Scientist: A phenylalanine stands out at this site, the only aromatic residue among its strands and loops. The target is a WxL domain-containing protein from the Terrabacteria group, and the binder is a 90-residue minibinder.

The target sequence is: MIAHLMLCDHAQVAGGKLFINGGGISRFFGPGLPPGTSIALLLLVPWEQTNAPIHLELQLLTQDGHAVRDSDGADVRAQAQTEVGRPAGIEPEVPIDLPIAFNVGGLGLPASRYTRRQSVNGATHEAWQLSFSVINDATAS

The starting binder is: GLLTISLDVIDSDGNKYGRIKIGLDVSSLKLSSDQDLQHALPNNNGDEIEVSASLYRKGDDVYFAVKVYDKDLNLLKEETKKLSKDELKR

Folding the sequences together gives this model.
């Protein structure tokens, strides 16, 4: 399974395609992620993994690799489970595209470095991570 | 806690397009006002449907909404469910 991730100002899926506004963010200036902030995800599903459940998880990690937690001590994460069929006329060597948009915005975060880590069916990969910094305005404190 | 919702997407003729299972942690709802999860699901006949699934707040209540469109953006199905307090505490 190949996965492409992009942190962006906004993303949505329409007509089987990702629509990405303001893609490629490494820094946020303010007290966290603005409303609408999204992760655009494109999975390339191999033929042998079609017609089977795909479980996705996006974790948010601190710079030390620990889960970011809310005020109740629960991990900040997003999950989805879905599957894709096999469209007629596509050769088995051609992966099936699965576009997904996660709205992860409106999240307050202290100034630090963070990592979004994706897992697919419990597996992780270095290529399935996005790192970013939150840089608070001193007048916002 | 993870909140998981599963549903089958069926066209007006009873044909199954696919299954959606959506899970969000309760912490996501406490840290942001809305969470959106958007999918596109190709079917086996070469037709494509688009599924938009959202968890959102309206007042003190939390809703799960699903809309299903065909390739021409005609609405095939729409369902909205208000989540119970027990569902939100998981």
């Amino acid at each position: 399974m190949i996965a492409h991730l992009m942190l962006c100002d906004h993303a949505q899926v329409a007509g089987g395609k990702l629509f990405i506004n303001g893609g490629g963010i490494s820094r946020f200036f303010g007290p966290g992620l603005p409303p609408g902030t999204s992760i655009a995800l494109l999975l390339l599903v191999p033929w042998e993994q079609t017609n089977a459940p795909i479980h996705l998880e996006l974790q948010l990690l601190t710079q030390d690799g620990h889960a970011v937690r809310d005020s109740d001590g629960a991990d900040v994460r997003a999950q989805a489970q879905t599957e894709v069929g096999r469209p007629a006329g596509i050769e088995p060597e051609v992966p099936i595209d699965l576009p997904i948009a996660f709205n992860v915005g409106g999240l307050g975060l202290p100034a630090s470095r963070y990592t979004r880590r994706q897992s697919v069916n419990g597996a992780t990969h270095e290529a399935w991570q996005l790192s970013f910094s939150v840089i608070n305005d001193a007048t916002a404190s | 806690g993870l909140l998981t919702i599963s549903l089958d997407v069926i066209d007006s003729d009873g044909n199954k397009y696919g299954r959606i299972k959506i899970g969000l942690d309760v912490s996501s709802l406490k840290l942001s006002s809305d969470q959106d999860l958007q999918h596109a699901l190709p079917n086996n006949n070469g037709d494509e449907i688009e599924v938009s699934a959202s968890l959102y707040r309206k007042g003190d209540d939390v809703y799960f909404a699903v809309k299903v469109y065909d390739k021409d953006l005609n609405l095939l199905k729409e369902e909205t469910k208000k989540l119970s307090k027990d569902e939100l505490k998981r």

How do they fit together?

Colleague: The structures are computed, as is every verdict on whether a mutation helps, hurts or changes nothing; none of it is measured. The binder's second strand pairs, backbone to backbone, with target Q79 and Q81, and its third with target A101 and N103. Binder L37 rests against that phenylalanine, F102. Each design is compared with the baseline, the best so far, which begins as the starting binder.

Scientist: What does L41→H do in the binder's third strand?

Colleague: It is predicted to be harmful. The leucine only grazes target T82 and E83, and with histidine the complex has no reliable placement. A polar ring may suit this strand position less well than an aliphatic chain, but there are no new contacts to check that against.

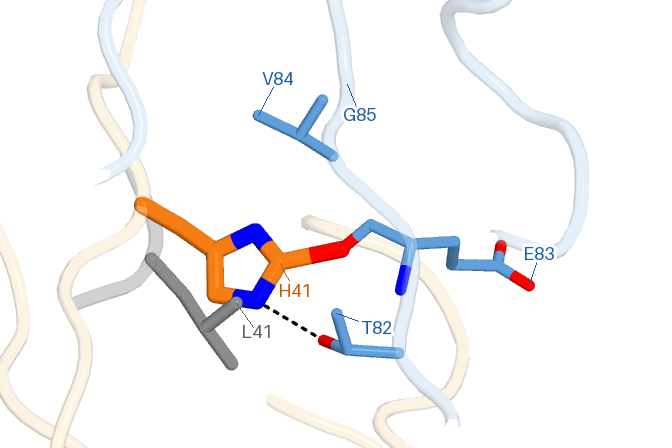
L41→H near target T82, E83, V84 and G85, with the old side chain gray, the new one orange and target residues blue. These views use one predicted model apiece and draw its polar contacts as dashes; the text counts only contacts that most of the models share.

Scientist: And D25→S, in the second strand?

Colleague: That is predicted to be harmless. The aspartate brushes target D75, R77 and Q79, while serine settles against Q79. Elsewhere, binder N44 loses its hydrogen bond to the backbone of target R86. With no net gain, the baseline stays.

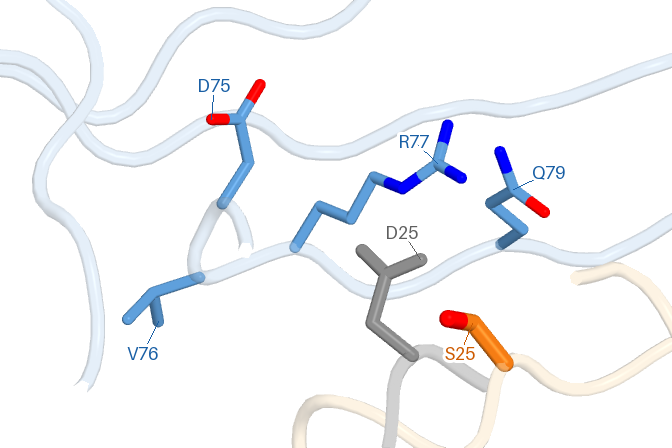
D25→S with target D75, V76, R77 and Q79.

Scientist: How about E48→T in the fourth strand?

Colleague: Binding is expected to be about unchanged. The glutamate skims target G15 and G16, and the shorter threonine makes no lasting contact. That light touch seems dispensable, and we keep the baseline.

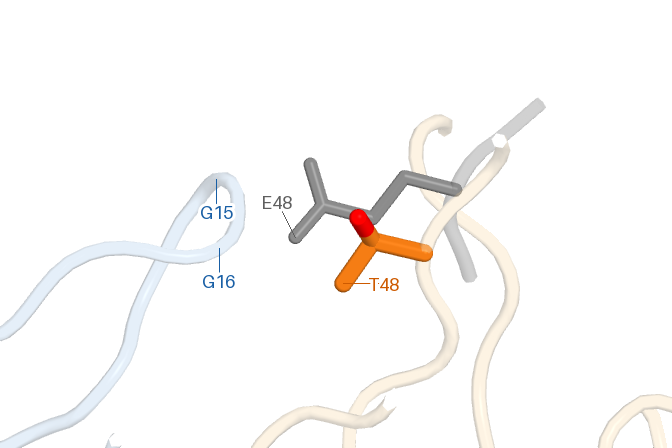
E48→T beside target G15 and G16.

Scientist: What if R19→M, in a loop, comes with L24→F, in the second strand?

Colleague: The pair is predicted to impair binding. Binder R19 lightly touches target Q81, T82 and E83, and L24 has no regular partner on the target. The mutant's position is uncertain, and we can't separate the lost charge from the added bulk.

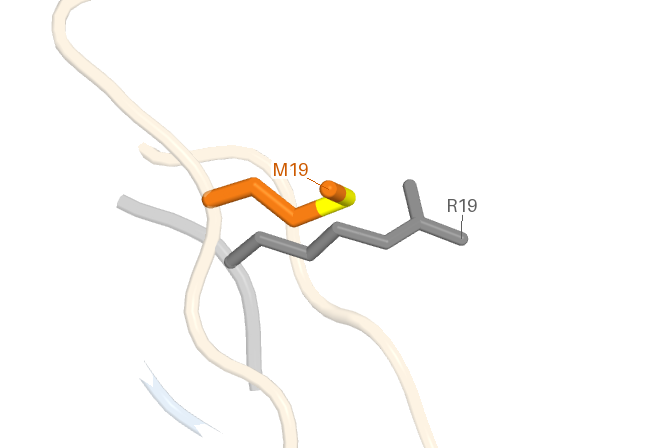
R19→M, with the variant laid onto the earlier pose and no target residue close enough to draw.

Scientist: What about Q35→D, in the loop before the third strand?

Colleague: It is expected to hurt. The glutamine sits at the fringe of target N103 and G105, and the aspartate design finds no dependable pose. A short, charged side chain may be awkward beside that uncharged stretch, though that is only an inference.

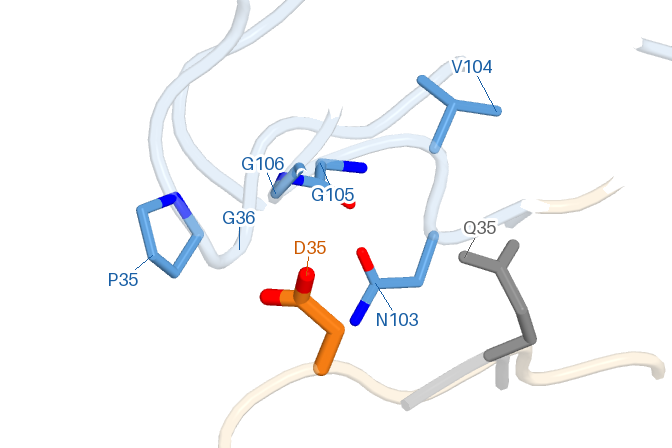
Q35→D laid onto the earlier pose, near target N103, V104, G105 and G106.

Scientist: And L24→K on its own?

Colleague: The lysine is predicted to be harmful. Binder L24 has no steady hold on the target to lose, yet the docking becomes uncertain. Perhaps the leucine supports the binder's own strand, a job a charged side chain would do poorly.

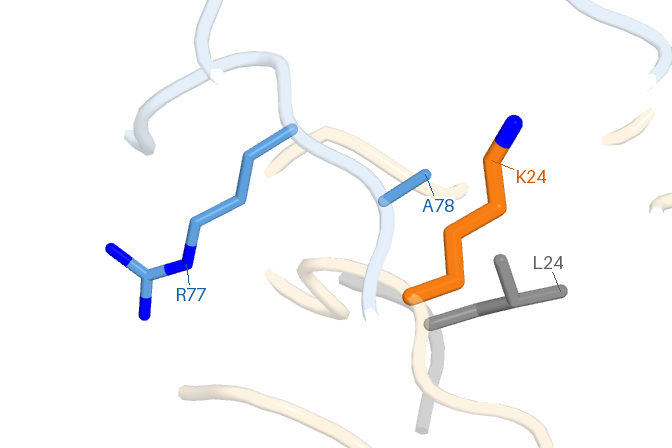
L24→K laid onto the earlier pose, with target R77 and A78.

Scientist: How does D25→N fare?

Colleague: It is predicted to impair binding. The aspartate's faint contacts with target D75, R77 and Q79 give way to an unresolved pose. Losing the charge can't be the whole reason, since serine is tolerated, and the contacts don't explain the difference.

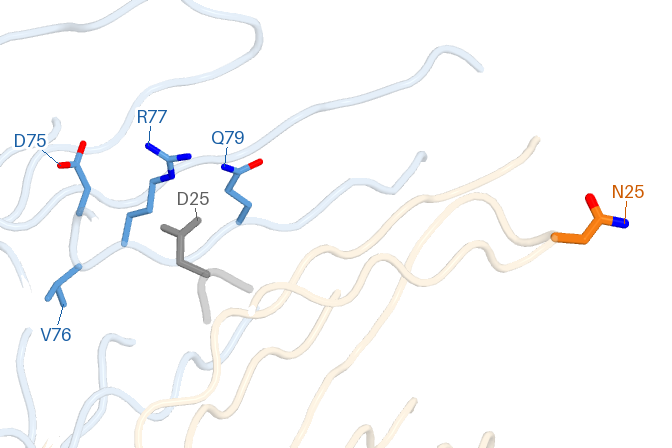
D25→N laid onto the earlier pose, with target D75, V76, R77 and Q79.

Scientist: Suppose D25→R is combined with S28→W in the following loop?

Colleague: Together they are expected to hurt. Both original binder residues lie at the edge of target R77, and the mutant can't be placed with confidence. Arginine might repel R77, or tryptophan might crowd the loop, but neither is tested alone.

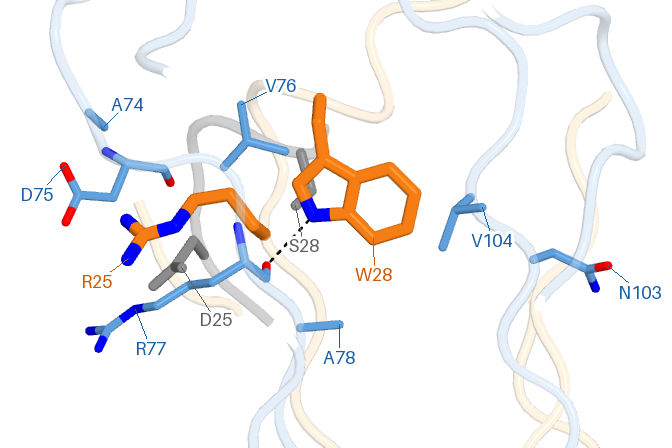
D25→R and S28→W, with target residues including D75, V76, R77 and N103.

Scientist: What happens with H39→M in the third strand?

Colleague: It is predicted to improve binding greatly. The histidine hardly reaches target V13, T82 and P99, whereas methionine packs against T82 and I100. A flexible, nonpolar chain plausibly fits better between these residues, which come from the two target strands the binder pairs with. Binder N44 also gains a hydrogen bond to target N51, and binder E50 gains one to the backbone of target G16. This design becomes the baseline.

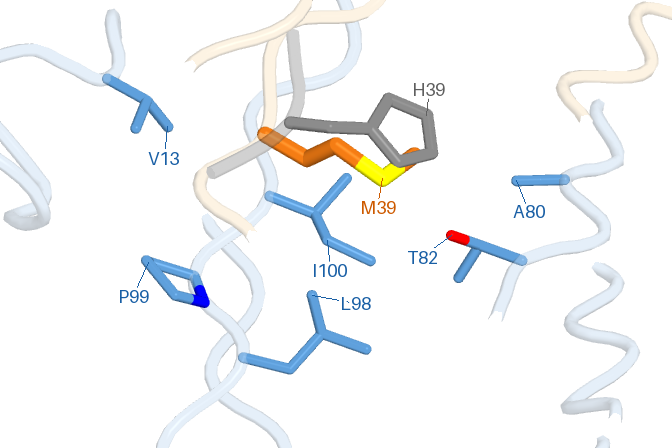
H39→M among target V13, A80, T82, L98, P99 and I100.

Scientist: On that baseline, what does L24→I do?

Colleague: The swap is predicted to be harmless. Leucine and isoleucine both just brush target Q79, and their similar size and hydrophobicity probably let either serve. The baseline keeps leucine.

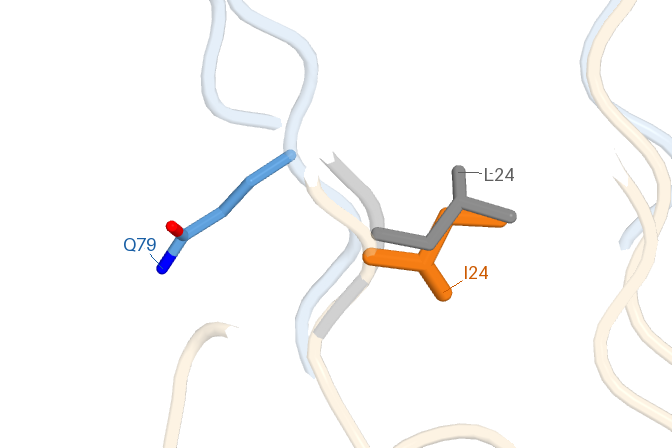
L24→I next to target Q79.

Scientist: And S28→M in the loop?

Colleague: That is predicted to be harmful. Serine makes glancing contact with target V76, while methionine lies against target V104. Added packing is no guarantee of a gain: the longer chain may shift the loop unfavorably, though the contacts don't establish that.

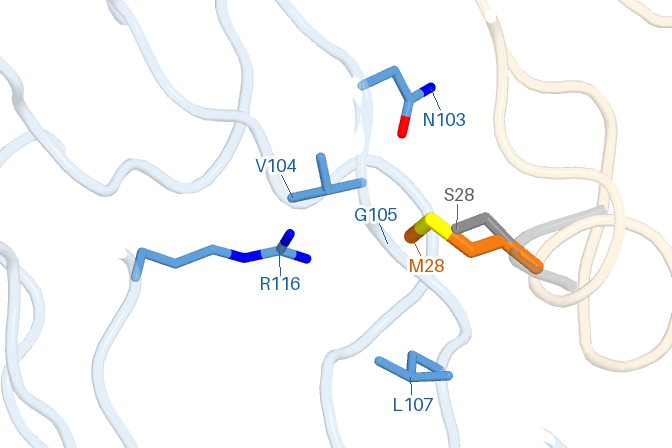
S28→M, with the old binder laid onto the new pose, near target N103, V104, G105 and L107.

Scientist: What about L31→Q, further along that loop?

Colleague: It is expected to help a great deal. The leucine packs against target D70, V76 and L107, but glutamine keeps no steady contact. The salt bridge from binder K30 to target D72 also disappears, as does the packing of binder P42 on target I96. These losses don't explain the gain; possibly a polar residue lets the loop sit more comfortably. The new baseline carries both H39→M and L31→Q.

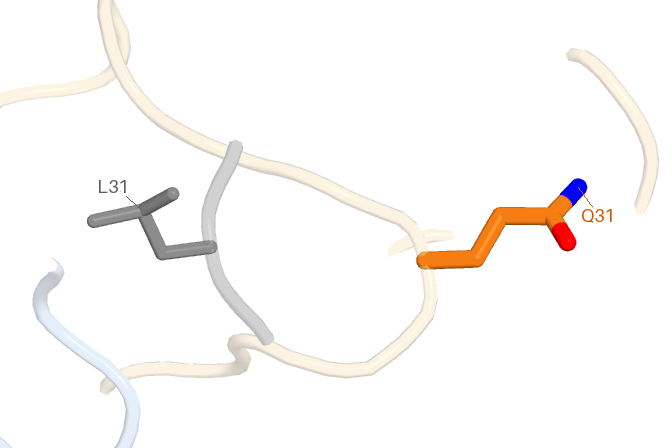
L31→Q, with the old binder laid onto the new pose and no target residue close enough to draw.

Scientist: How does L24→S do alongside the loop mutation S33→Q?

Colleague: That design is predicted to impair binding severely. In this baseline, binder L24 packs against target F102, and binder S33 grazes target G105, G106 and L107. The mutant has no trustworthy pose. Losing a hydrophobic side chain beside the phenylalanine is a plausible cause, but S33→Q may share the blame.

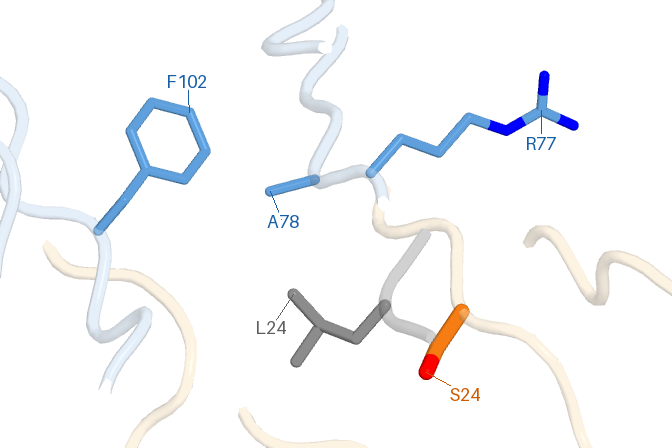
L24→S with target R77, A78 and F102.

Scientist: And L2→P in the first strand, with I22→V in the second?

Colleague: They are expected to hurt badly. Binder L2 packs on target R77 and Q79, and proline keeps only R77. Binder I22 packs on target A80, which the smaller valine hardly reaches. Binder L24 also leaves F102. Regaining the K30 salt bridge to target D72 and moving binder D25 away from acidic target D70 don't compensate. Proline lacks the backbone NH a strand uses for pairing, so it may distort the sheet, but the two effects aren't separated.

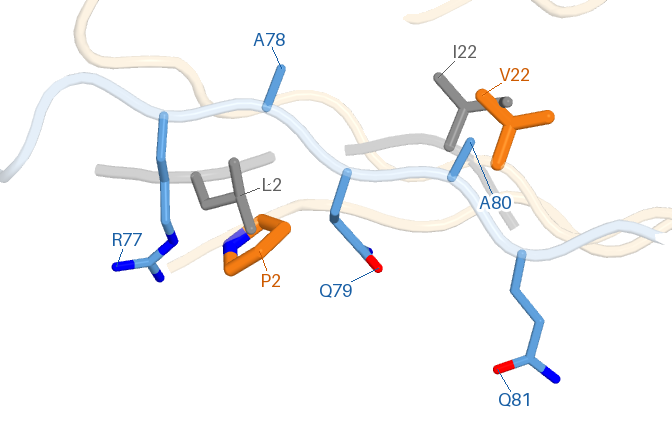
L2→P and I22→V along target R77, A78, Q79, A80 and Q81.

Scientist: What does Y17→K do, in the loop before the second strand?

Colleague: It is predicted to be harmful. Tyrosine skims target E83, and lysine skims E83 and G85 without forming a salt bridge. Binder K30 regains its bridge to target D72 and binder P42 its packing on target I96, so the contacts leave the decline unexplained.

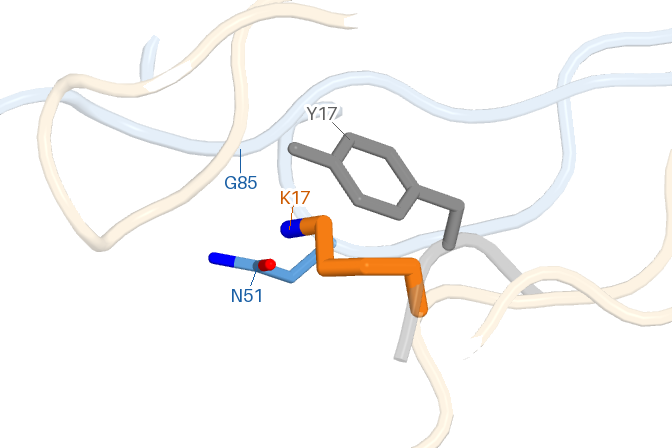
Y17→K with target N51 and G85.

Scientist: What about G23→S in the second strand, together with Q35→H?

Colleague: The combination is predicted to improve binding. Serine keeps the glycine's backbone pairing with target Q79 and adds packing against it. Binder Q35 only brushes target F102 and N103, while H35 hydrogen-bonds to N103 through its backbone. Binder R19 gains a backbone hydrogen bond to target Q81, and binder K30 and D25 now pack on target N103 and D70, respectively. Some packing is lost, including binder L2 on target Q79 and binder L24 on F102. Serine may steady the strand better than flexible glycine, but neither mutation can take the credit alone. Both join the baseline.

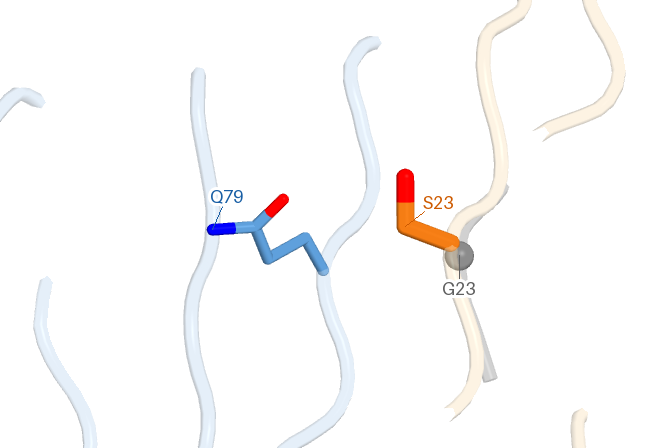
G23→S beside target Q79.

Scientist: And L24→A?

Colleague: Alanine is predicted to be very harmful. The leucine now only grazes target R77 and A78, and alanine has no lasting contact. The binder's G1 and R19 lose backbone hydrogen bonds to target D70 and Q81, and its L2 leaves target R77. New packing elsewhere, such as binder L37 on target A80, doesn't make up for it. Such scattered changes suggest that L24 holds the binder in shape, which fits isoleucine being tolerated while lysine is not.

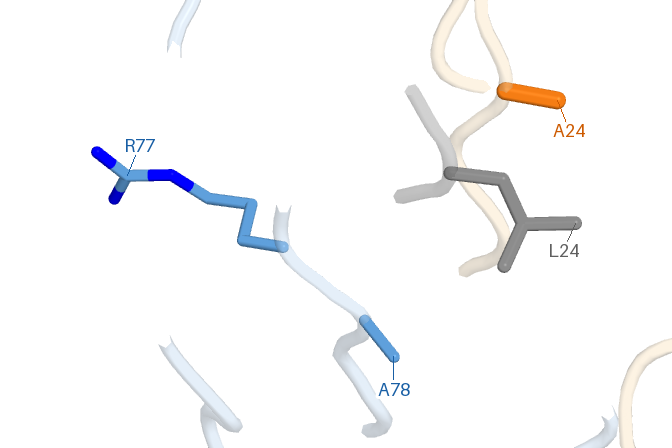
L24→A with target R77 and A78.

Scientist: Which design comes out best overall?

Colleague: The one carrying G23→S, L31→Q, Q35→H and H39→M. It is predicted to bind far better than the start, and its modelled interface is confident.

Its sequence is: GLLTISLDVIDSDGNKYGRIKISLDVSSLKQSSDHDLQMALPNNNGDEIEVSASLYRKGDDVYFAVKVYDKDLNLLKEETKKLSKDELKR

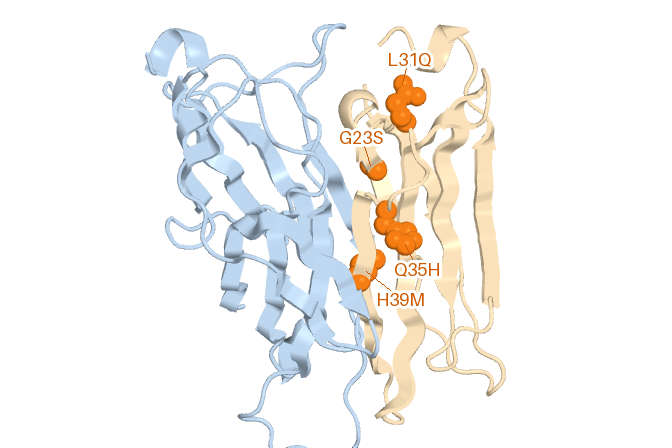
The final complex, with the target pale blue, the binder pale orange and the side chains that differ from the start as orange spheres.

Scientist: So what does this target want from a binder?

Colleague: The predictions favor backbone pairing along two target strands. Binder K21, S23 and D25 pair with target Q81, Q79 and R77, while binder D36, Q38 and A40 pair with target N103, A101 and P99. Nonpolar side chains fill in around them: binder I22 on target A80, L37 on F102, L41 on T82 and, with the clearest support, M39 on T82 and I100. Polar binder residues N44 and E50 hydrogen-bond to the target's loops, at N51 and R86 and at G15 and G16, respectively.

Within the binder, the predictions also favor leucine or isoleucine at 24, polar glutamine over leucine at 31, and serine at 23 together with histidine at 35. Position 25 accepts aspartate or serine, and 28 does better with serine than methionine. They argue against small or charged residues at 24, asparagine at 25, aspartate at 35, histidine at 41, lysine at 17, and proline at 2 combined with valine at 22. An extra contact or salt bridge is not enough by itself to make a design better.